The target was a DNA-binding XRE family transcriptional regulator from Bacteroidota.

Target sequence: MNEKAQIELYVIEKVKEMRTERGFTQASLAEALGYSEGFIGHIENPKRRDKYNIKHLNEIAKLFGCSIRDFFPEKPI

Starting binder sequence: SLLFSEREKKRIEREAMREYQVVLRAAMRAQRAIKRAAGGKETEEVRQLKLAVAIEMIQAGWSTYQRIKALINQ

A model of the two together, with the target as the first chain:
């Protein structure tokens, strides 16, 4: 069906790792970014096709104080 | 570490994480208050500057925590 690509899952998992490390719940991260309460939860749900776009990742990187590159593998997958 | 026992490292790290969480919660509260102040005397430009500062508070809090972790583990 509409499965997420390997790279999309990688990015989602990396953001999730960094989110939890920094003490954000799905709801509090969504709130900090100005999104609906369920936004992060939908993306992190592997059964849904929701995924981050480039604008989302840029805003998350600003919030986390990290590089956008930190969400991606060094080599293509 | 050369300076701290493993017990001391865990204590310092836990306290640093707690202090970071205070900063995170305070920044989130500030962000809510800034958003609720729509319609006051502030321009949208000033409101956006205040929101940017709240984000910088979170970044600085996390960076401080990470630096403490690095120092106690050298």
């Amino acid at each position: 069906m509409n499965e997420k690509a390997q790279i999309e899952l990688y990015v989602i998992e990396k953001v999730k790792e960094m989110r939890t490390e920094r003490g954000f719940t799905q709801a509090s991260l969504a709130e900090a970014l100005g999104y609906s309460e369920g936004f992060i939860g939908h993306i992190e749900n592997p059964k849904r096709r929701d995924k981050y776009n480039i604008k989302h990742l840029n805003e998350i990187a600003k919030l986390f104080g990290c590089s956008i590159r930190d969400f991606f593998p060094e080599k293509p997958i | 570490s050369l300076l701290f026992s493993e017990r001391e490292k865990k204590r310092i790290e836990r306290e640093a994480m707690r202090e970071y969480q205070v900063v995170l919660r305070a920044a989130m509260r500030a962000q809510r208050a800034i958003k609720r102040a729509a319609g006051g005397k502030e321009t949208e430009e000033v409101r956006q500057l205040k929101l940017a500062v709240a984000i910088e508070m979170i970044q600085a809090g996390w960076s401080t925590y990470q630096r403490i972790k690095a120092l106690i583990n050298q």

None of these binders was made or assayed, so every structure and every effect on binding is a prediction.

## Design 1: Y65F

The mutation Y65F removed the hydroxyl from Tyr65, a residue in the binder's second helix with no consistent contact with the target. Predicted binding was about the same. Phe65 made no lasting contact either, which suggested that the hydroxyl mattered little in this setting. The starting sequence remained the working design.

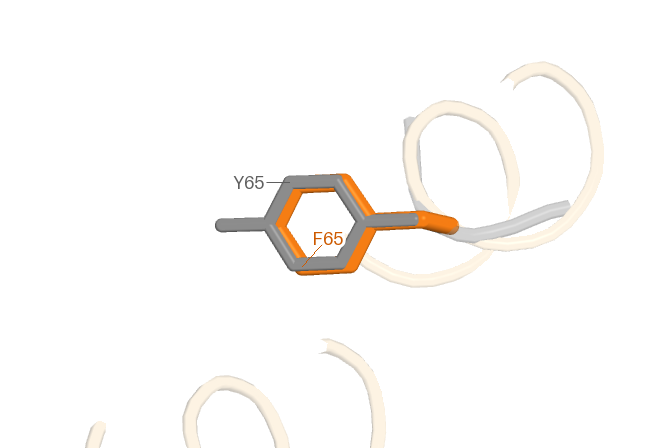
Y65F, with the old side chain in gray and the new one in orange; target residues, blue in close-ups, are too distant to appear here. Throughout, dashed lines are the polar contacts of just the one model drawn; the description keeps to bonds found in a majority of the models.

## Design 2: L24S

Leu24, in the binder's first helix, rested against Phe24 in a target loop, and L24S replaced it with a small, polar serine. The predicted effect was positive, and this became the working design.

Ser24 only grazed the target's Phe24. Elsewhere, binder Arg47 gained a hydrogen bond to the backbone of target Leu33 and a contact with Gly34, while approaching the like-charged Lys55. Binder Arg32 stopped packing against target Glu31, and binder Lys35 lost its hydrogen bond to that residue's backbone. The benefit may have come from this rearrangement more than from serine itself.

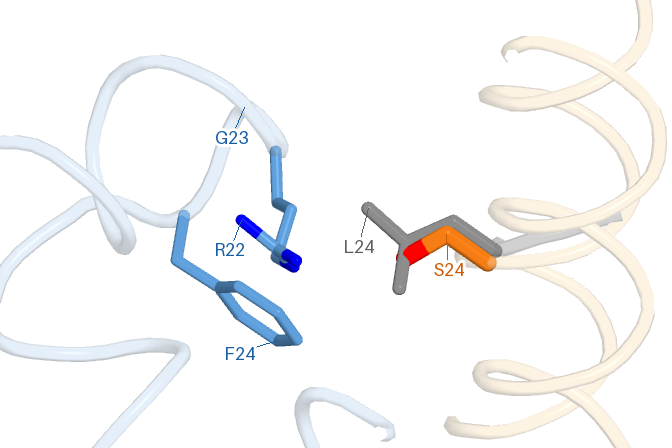
L24S beside target residues Arg22, Gly23 and Phe24.

## Design 3: Y65F

Y65F was next made in the Ser24 background, where binder Tyr65 still had no regular partner on the target. By the model, this design was far less likely to bind, and it was dropped. It could not be placed on the target with confidence. The contacts did not explain why, but the contrast with Design 1 showed that one mutation can fare differently in nearly identical sequences.

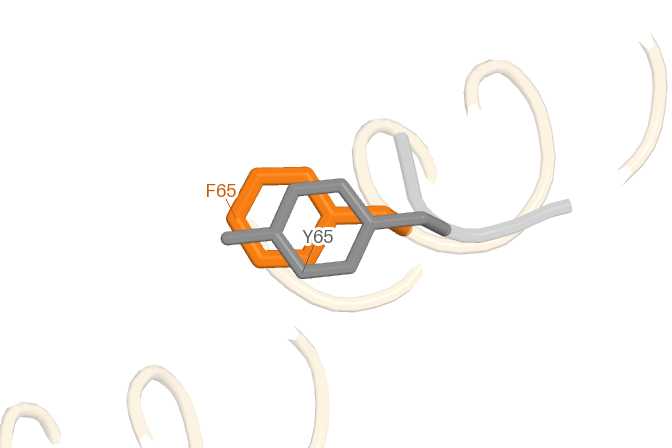
Y65F, with no target residue near enough to be drawn.

## Design 4: M28R

Met28, in the binder's first helix, lay against Ser28, Glu31 and Ala32 of a target helix. M28R exchanged it for a long, positively charged side chain. The design ranked about level with the working design, so Met28 stayed. Arg28 touched Ser28 and Glu31 but not Ala32, and formed no salt bridge with the glutamate. Its flexible stem probably did much the same job as methionine.

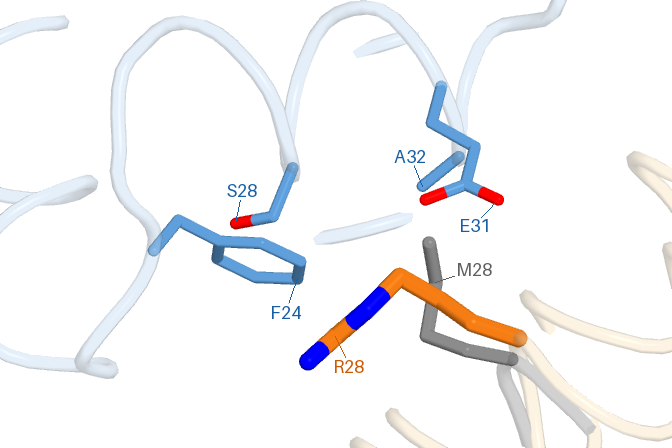
M28R with target residues Phe24, Ser28, Glu31 and Ala32.

## Design 5: Q31R

One turn farther along, binder Gln31 touched target Ala32 and hydrogen-bonded to its backbone. Replacing it with arginine, Q31R, was expected to hurt greatly, and the mutation was not kept.

Arg31 preserved both interactions and added a hydrogen bond to the backbone of target Glu31, but binder Ile55 lost contact with target Leu63. Accommodating the longer side chain may have shifted the binder, trading valuable hydrophobic packing for a polar bond.

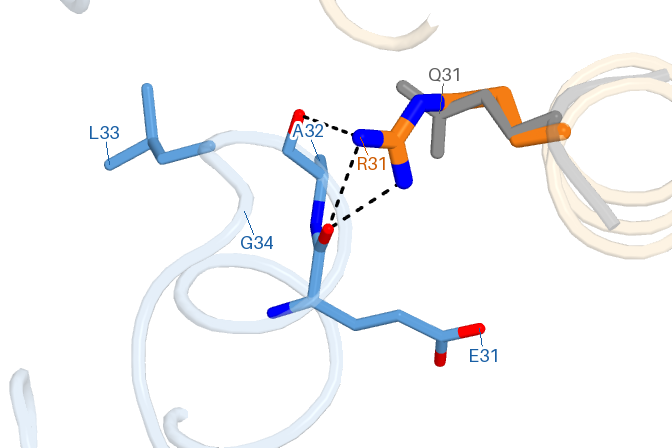
Q31R alongside target residues Glu31, Ala32, Leu33 and Gly34.

## Design 6: I55Y

I55Y put a large aromatic residue in place of Ile55, which packed from the binder's second helix against Lys62 and Leu63 of a target helix. Predicted binding was much weaker, and isoleucine was retained. No reliable bound arrangement emerged. A plausible reason was that tyrosine's rigid ring and hydroxyl did not fit the space between the helices.

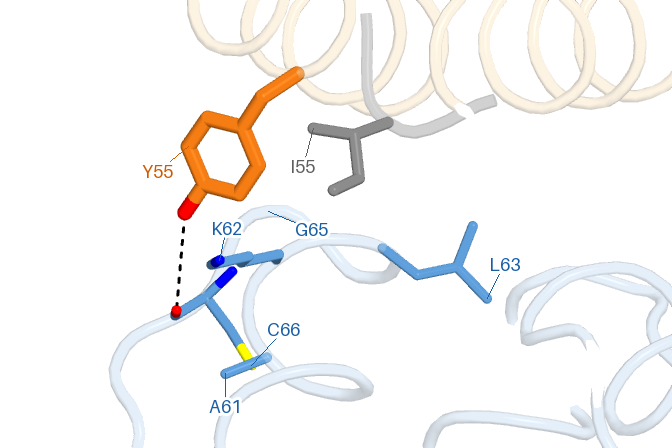
I55Y near target residues Ala61, Lys62, Leu63, Gly65 and Cys66.

## Design 7: R47K

Arg47, in the binder's second helix, hydrogen-bonded to the backbone of target Leu33, lay against Gly34 and Tyr35, and formed a salt bridge with Glu59, close to the positive Lys55. R47K shortened the side chain while preserving its charge. The design ranked worse and was set aside.

Lys47 held no persistent contact with the target. Charge alone thus seemed insufficient: arginine's flat guanidinium group can donate hydrogen bonds in several directions and lie against a loop, a combination that lysine's amine cannot readily match.

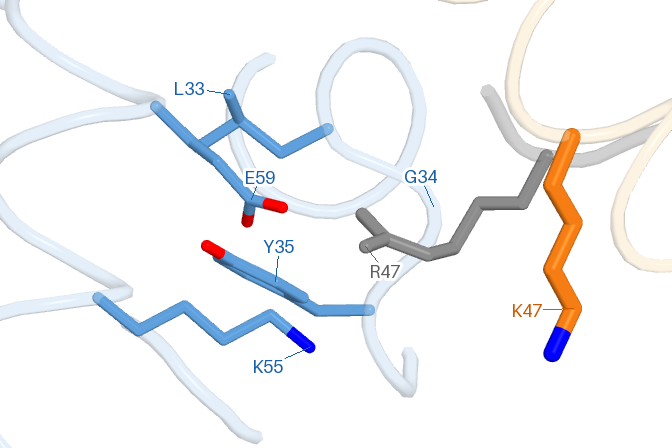
R47K among target residues Leu33, Gly34, Tyr35, Lys55 and Glu59.

## Design 8: Q21L and I58V

Two binder mutations came together. Q21L replaced Gln21, a first-helix residue with no stable target contact, and I58V trimmed Ile58, which packed from the second helix against target Phe24 and Leu63. The pair was expected to help, and both entered the working design.

Leu21 brushed target Arg22 and Gly23, while Val58 kept both of isoleucine's partners. Leucine may have added nonpolar surface near the loop, or valine may have eased the fit. Neither was examined alone, so the credit could not be assigned.

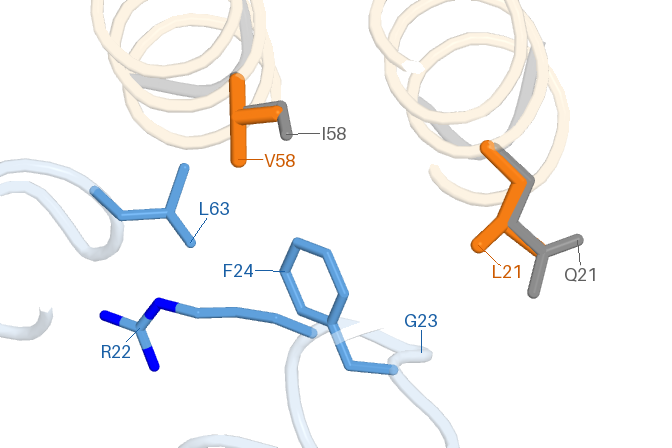
Q21L and I58V with target residues Arg22, Gly23, Phe24 and Leu63.

## Design 9: L51W and V58M

L51W and V58M enlarged two hydrophobic residues of the binder's second helix. Leu51 had touched target Leu33 and Glu59, and Val58 had touched target Phe24 and Leu63. The predicted effect was strongly negative, and neither mutation was kept. The model found no convincing complex. Crowding was a likely cause, although either substitution, or both, could have been responsible.

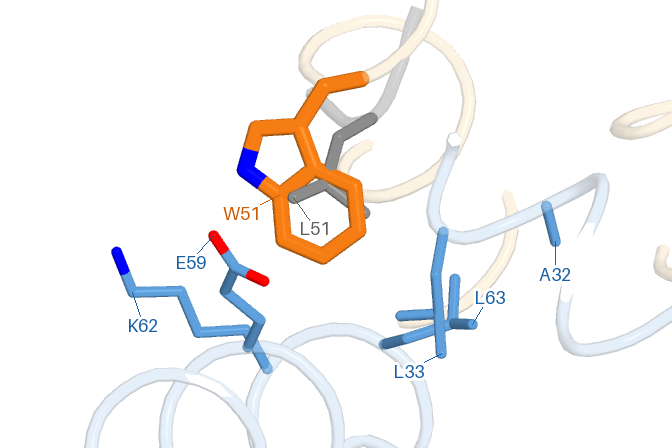
L51W with target residues Ala32, Leu33, Glu59, Lys62 and Leu63.

## Design 10: R47Y and Q59D

R47Y removed the binder arginine that linked the target's Leu33 backbone, the adjoining loop and Glu59. In the same binder helix, Q59D replaced Gln59, which hydrogen-bonded to the backbone of target Lys62 and touched Gly65. This design ranked far worse and was discarded.

Its position on the target was uncertain. Tyrosine cannot form a salt bridge, and a charged aspartate side chain cannot donate a hydrogen bond as glutamine can, so either change might have removed an anchor.

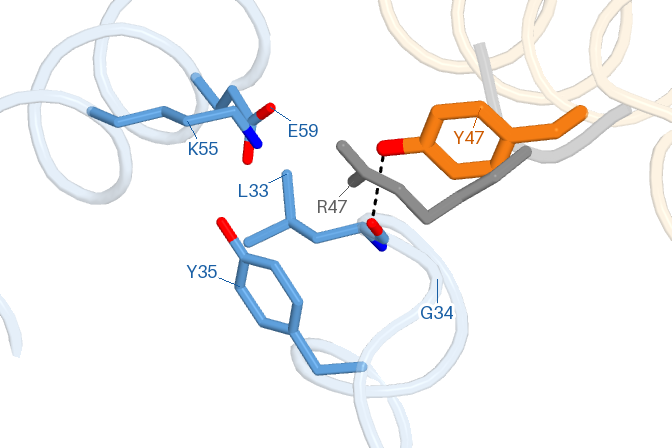
R47Y beside target residues Leu33, Gly34, Tyr35, Lys55 and Glu59.

## Design 11: S24L

Binder Ser24 made only glancing contact with target Phe24. S24L restored the original leucine, now alongside Leu21 and Val58. Predicted binding was stronger, and the result became the working design.

Leu24 packed against both Gly23 and Phe24 of the target loop. Since the opposite mutation had been favored in Design 2, the preference here apparently depended on the surroundings. The changes at binder positions 21 and 58 may have let leucine settle more closely against the loop.

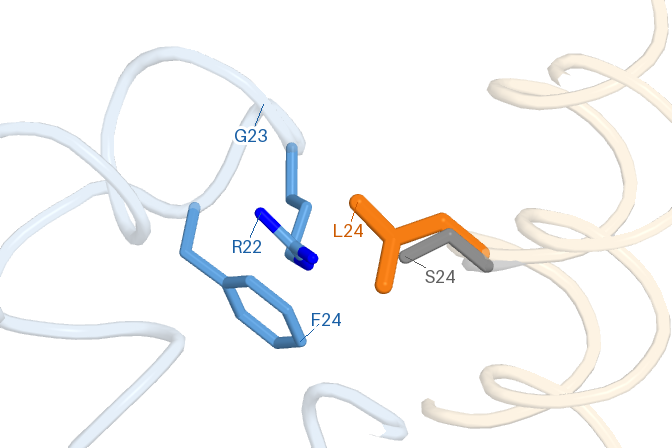
S24L next to target residues Arg22, Gly23 and Phe24.

## Design 12: L24Y

L24Y substituted tyrosine for the binder leucine lying against target Gly23 and Phe24. By the model, the binder became much less likely to bind, so Leu24 stayed. There was no dependable structure of the complex to inspect. As both serine and leucine had been accommodated here, the ring's bulk seemed a likelier problem than its hydroxyl.

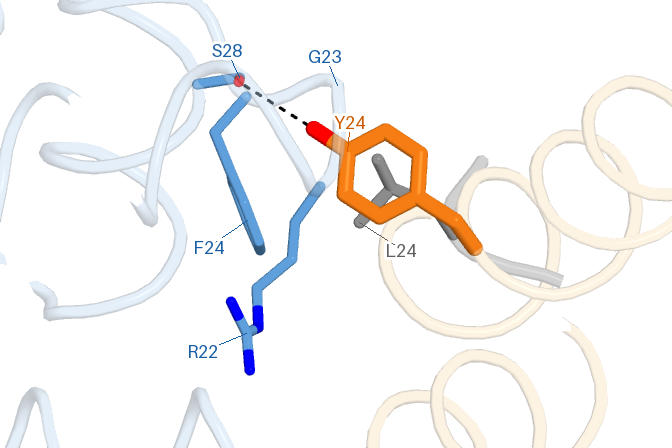
L24Y with target residues Arg22, Gly23, Phe24 and Ser28.

## Design 13: I55P

I55P introduced proline into the binder's second helix, where Ile55 met target Lys62 and Leu63. The mutation was expected to hurt and was not carried forward.

Pro55 still touched both residues. Binder Glu42 also gained contact with target Gly34, and binder Arg47 gained packing and a hydrogen bond with target Tyr35. Proline lacks the backbone hydrogen needed for regular helical bonding, and the resulting strain may have outweighed these additions. Together with I55Y, this pointed to a preference for a moderately sized, helix-compatible residue.

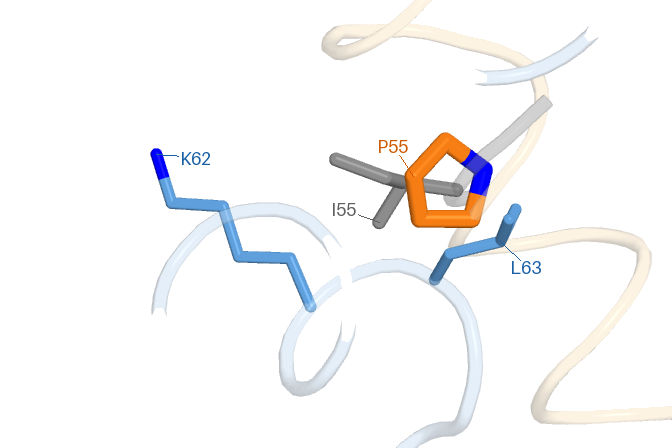
I55P opposite target residues Lys62 and Leu63.

## Design 14: Y20A

Tyr20, in the binder's first helix, lay against target Arg22 and hydrogen-bonded to its backbone. Y20A cut the side chain back to a methyl group. Predicted binding was weaker, leaving the working design unchanged. Ala20 had no sustained target contact, and binder Ile55 lost its packing against target Leu63. The tyrosine therefore seemed to help seat the binder beyond its own patch.

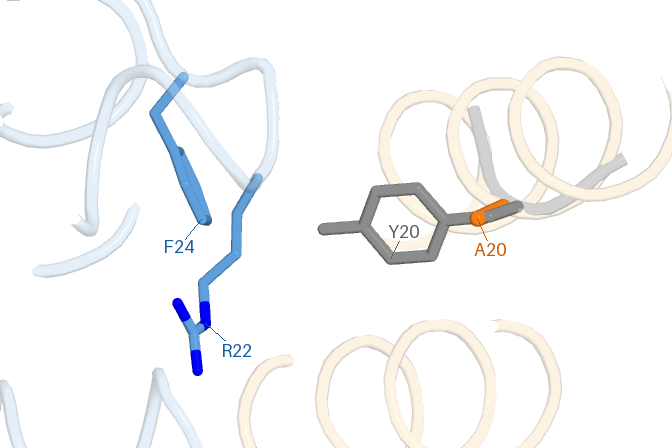
Y20A near target residues Arg22 and Phe24.

## Design 15: Y20T

Y20T replaced the same tyrosine, the partner of target Arg22, with threonine, which carries a hydroxyl on a much shorter side chain. The predicted effect was negative, and Tyr20 was retained. Thr20 did not engage the target consistently, probably for lack of reach. Binder Met17 now packed against target Arg22, and binder Leu21 against target Gly23, but these contacts apparently did not compensate.

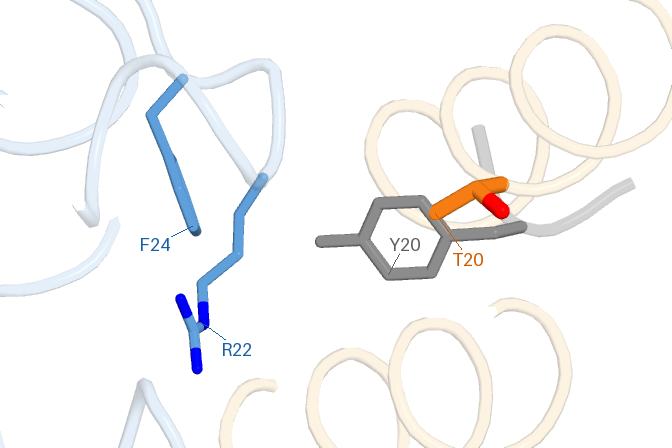
Y20T with target residues Arg22 and Phe24.

## Design 16: Y20F

Binder Tyr20 offered target Arg22 both packing and a hydrogen bond, and Y20F kept its ring while deleting its hydroxyl. The design ranked far worse and was not adopted.

No trustworthy binding geometry was found. The substitutions at this position together suggested a need for a hydroxyl held at the end of a long ring. The contacts did not explain why phenylalanine fared worse than alanine or threonine.

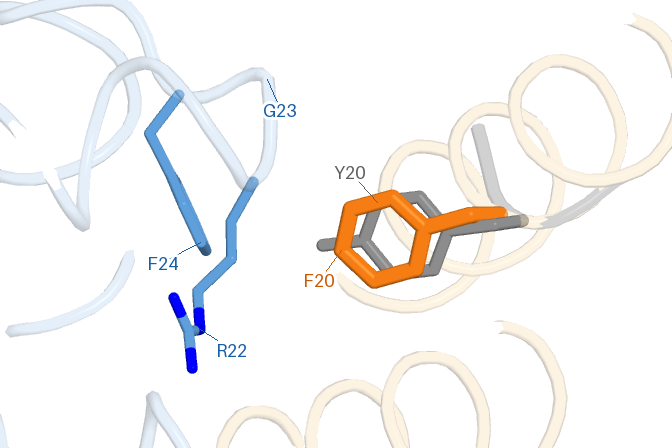
Y20F, laid onto the earlier design's pose, with target residues Arg22, Gly23 and Phe24.

## Design 17: V58K

Binder Val58 sat against the nonpolar side chains of target Phe24 and Leu63. V58K placed a long, charged lysine there. Predicted binding was much weaker, and valine stayed.

Lys58 touched Phe24 but no longer Leu63. Binder Arg47 gained packing with target Leu33 and a hydrogen bond to Tyr35, while binder Glu44 came near the similarly negative target Glu59. Burying a charge in a hydrophobic patch is costly, and the binder may have shifted to avoid doing so.

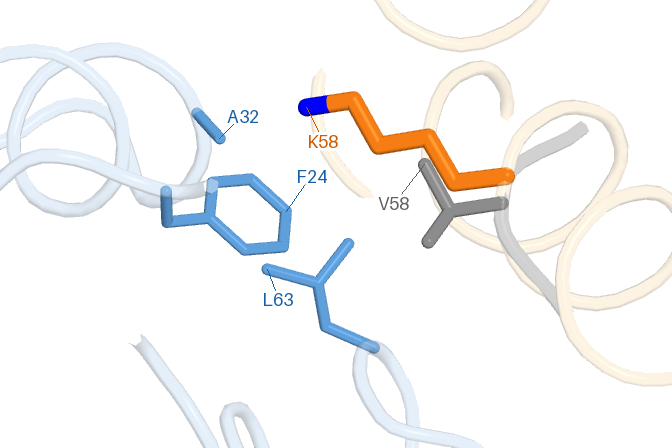
V58K among target residues Phe24, Ala32 and Leu63.

## Design 18: L24W and L51Y

L24W and L51Y each exchanged a binder leucine for an aromatic residue. Leu24 had rested on target Gly23 and Phe24, and Leu51 on target Leu33 and Glu59. The combination was expected to hurt severely, and neither mutation was kept.

Both new residues retained the old partners. Trp24 also reached target Ser28, while Tyr51 reached target Lys62 and hydrogen-bonded to the backbone of Glu59. However, binder Met28 lost contact with target Ser28 and Glu31, and binder Arg32 lost its salt bridge to Glu31. One or both rings may have wedged the first helix away from the target.

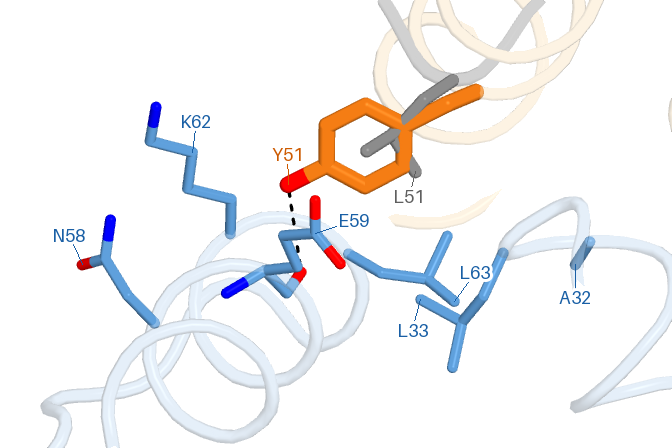
L51Y with target residues Ala32, Leu33, Asn58, Glu59, Lys62 and Leu63.

## The final design and the target's preferences

The best overall was Design 11: SLLFSEREKKRIEREAMREYLVVLRAAMRAQRAIKRAAGGKETEEVRQLKLAVAIEMVQAGWSTYQRIKALINQ

It differed from the start only by Q21L and I58V, since position 24 had returned to leucine. It ranked far better than the starting binder, and its interface was predicted with confidence.

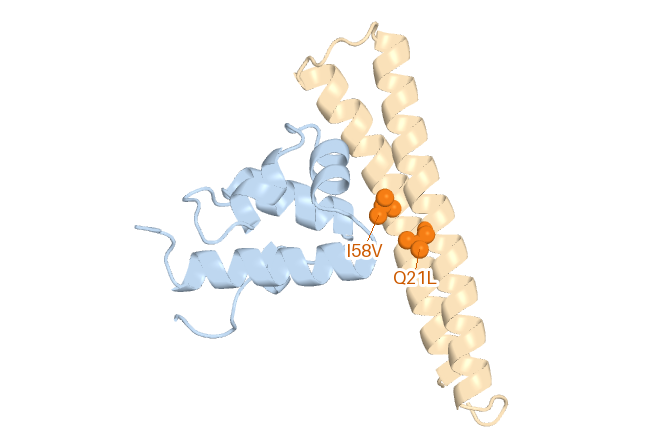
The whole final complex, with the target in pale blue, the binder in pale orange and the side chains that differ from the start as orange spheres.

The predictions favored a hydrophobic center made of moderately sized aliphatic side chains. Binder Leu24 and Val58 covered target Phe24, binder Ile55 and Val58 met target Leu63, and binder Leu51 lay against target Leu33. Leu21 and Val58 were favored as a pair, and leucine outranked serine at position 24 only with that pair present. Binder position 28 accepted either methionine or arginine, both long and flexible.

Around this center, the predictions favored polar side chains shaped to reach the target's backbone: tyrosine at binder position 20 for Arg22, glutamine at 31 for Ala32, and arginine at 47 for Leu33, with a further salt bridge to target Glu59. Binder Gln59 bonded to the backbone of target Lys62, binder Trp62 packed against target Glu21 and Arg22, and binder Arg32 and Glu44 paired with target Glu31 and Lys55, respectively, although the separate worth of these residues was not examined.

The changes to avoid, by the model, were aromatic bulk at binder positions 24 and 55, proline at 55, lysine at 58 and arginine at 31. Large rings at 51 were also suspect, though they appeared only alongside other mutations. Even conservative exchanges such as Y20F, R47K and, in one background, Y65F weakened predicted binding, and added contacts were no assurance of a better design when existing packing was lost.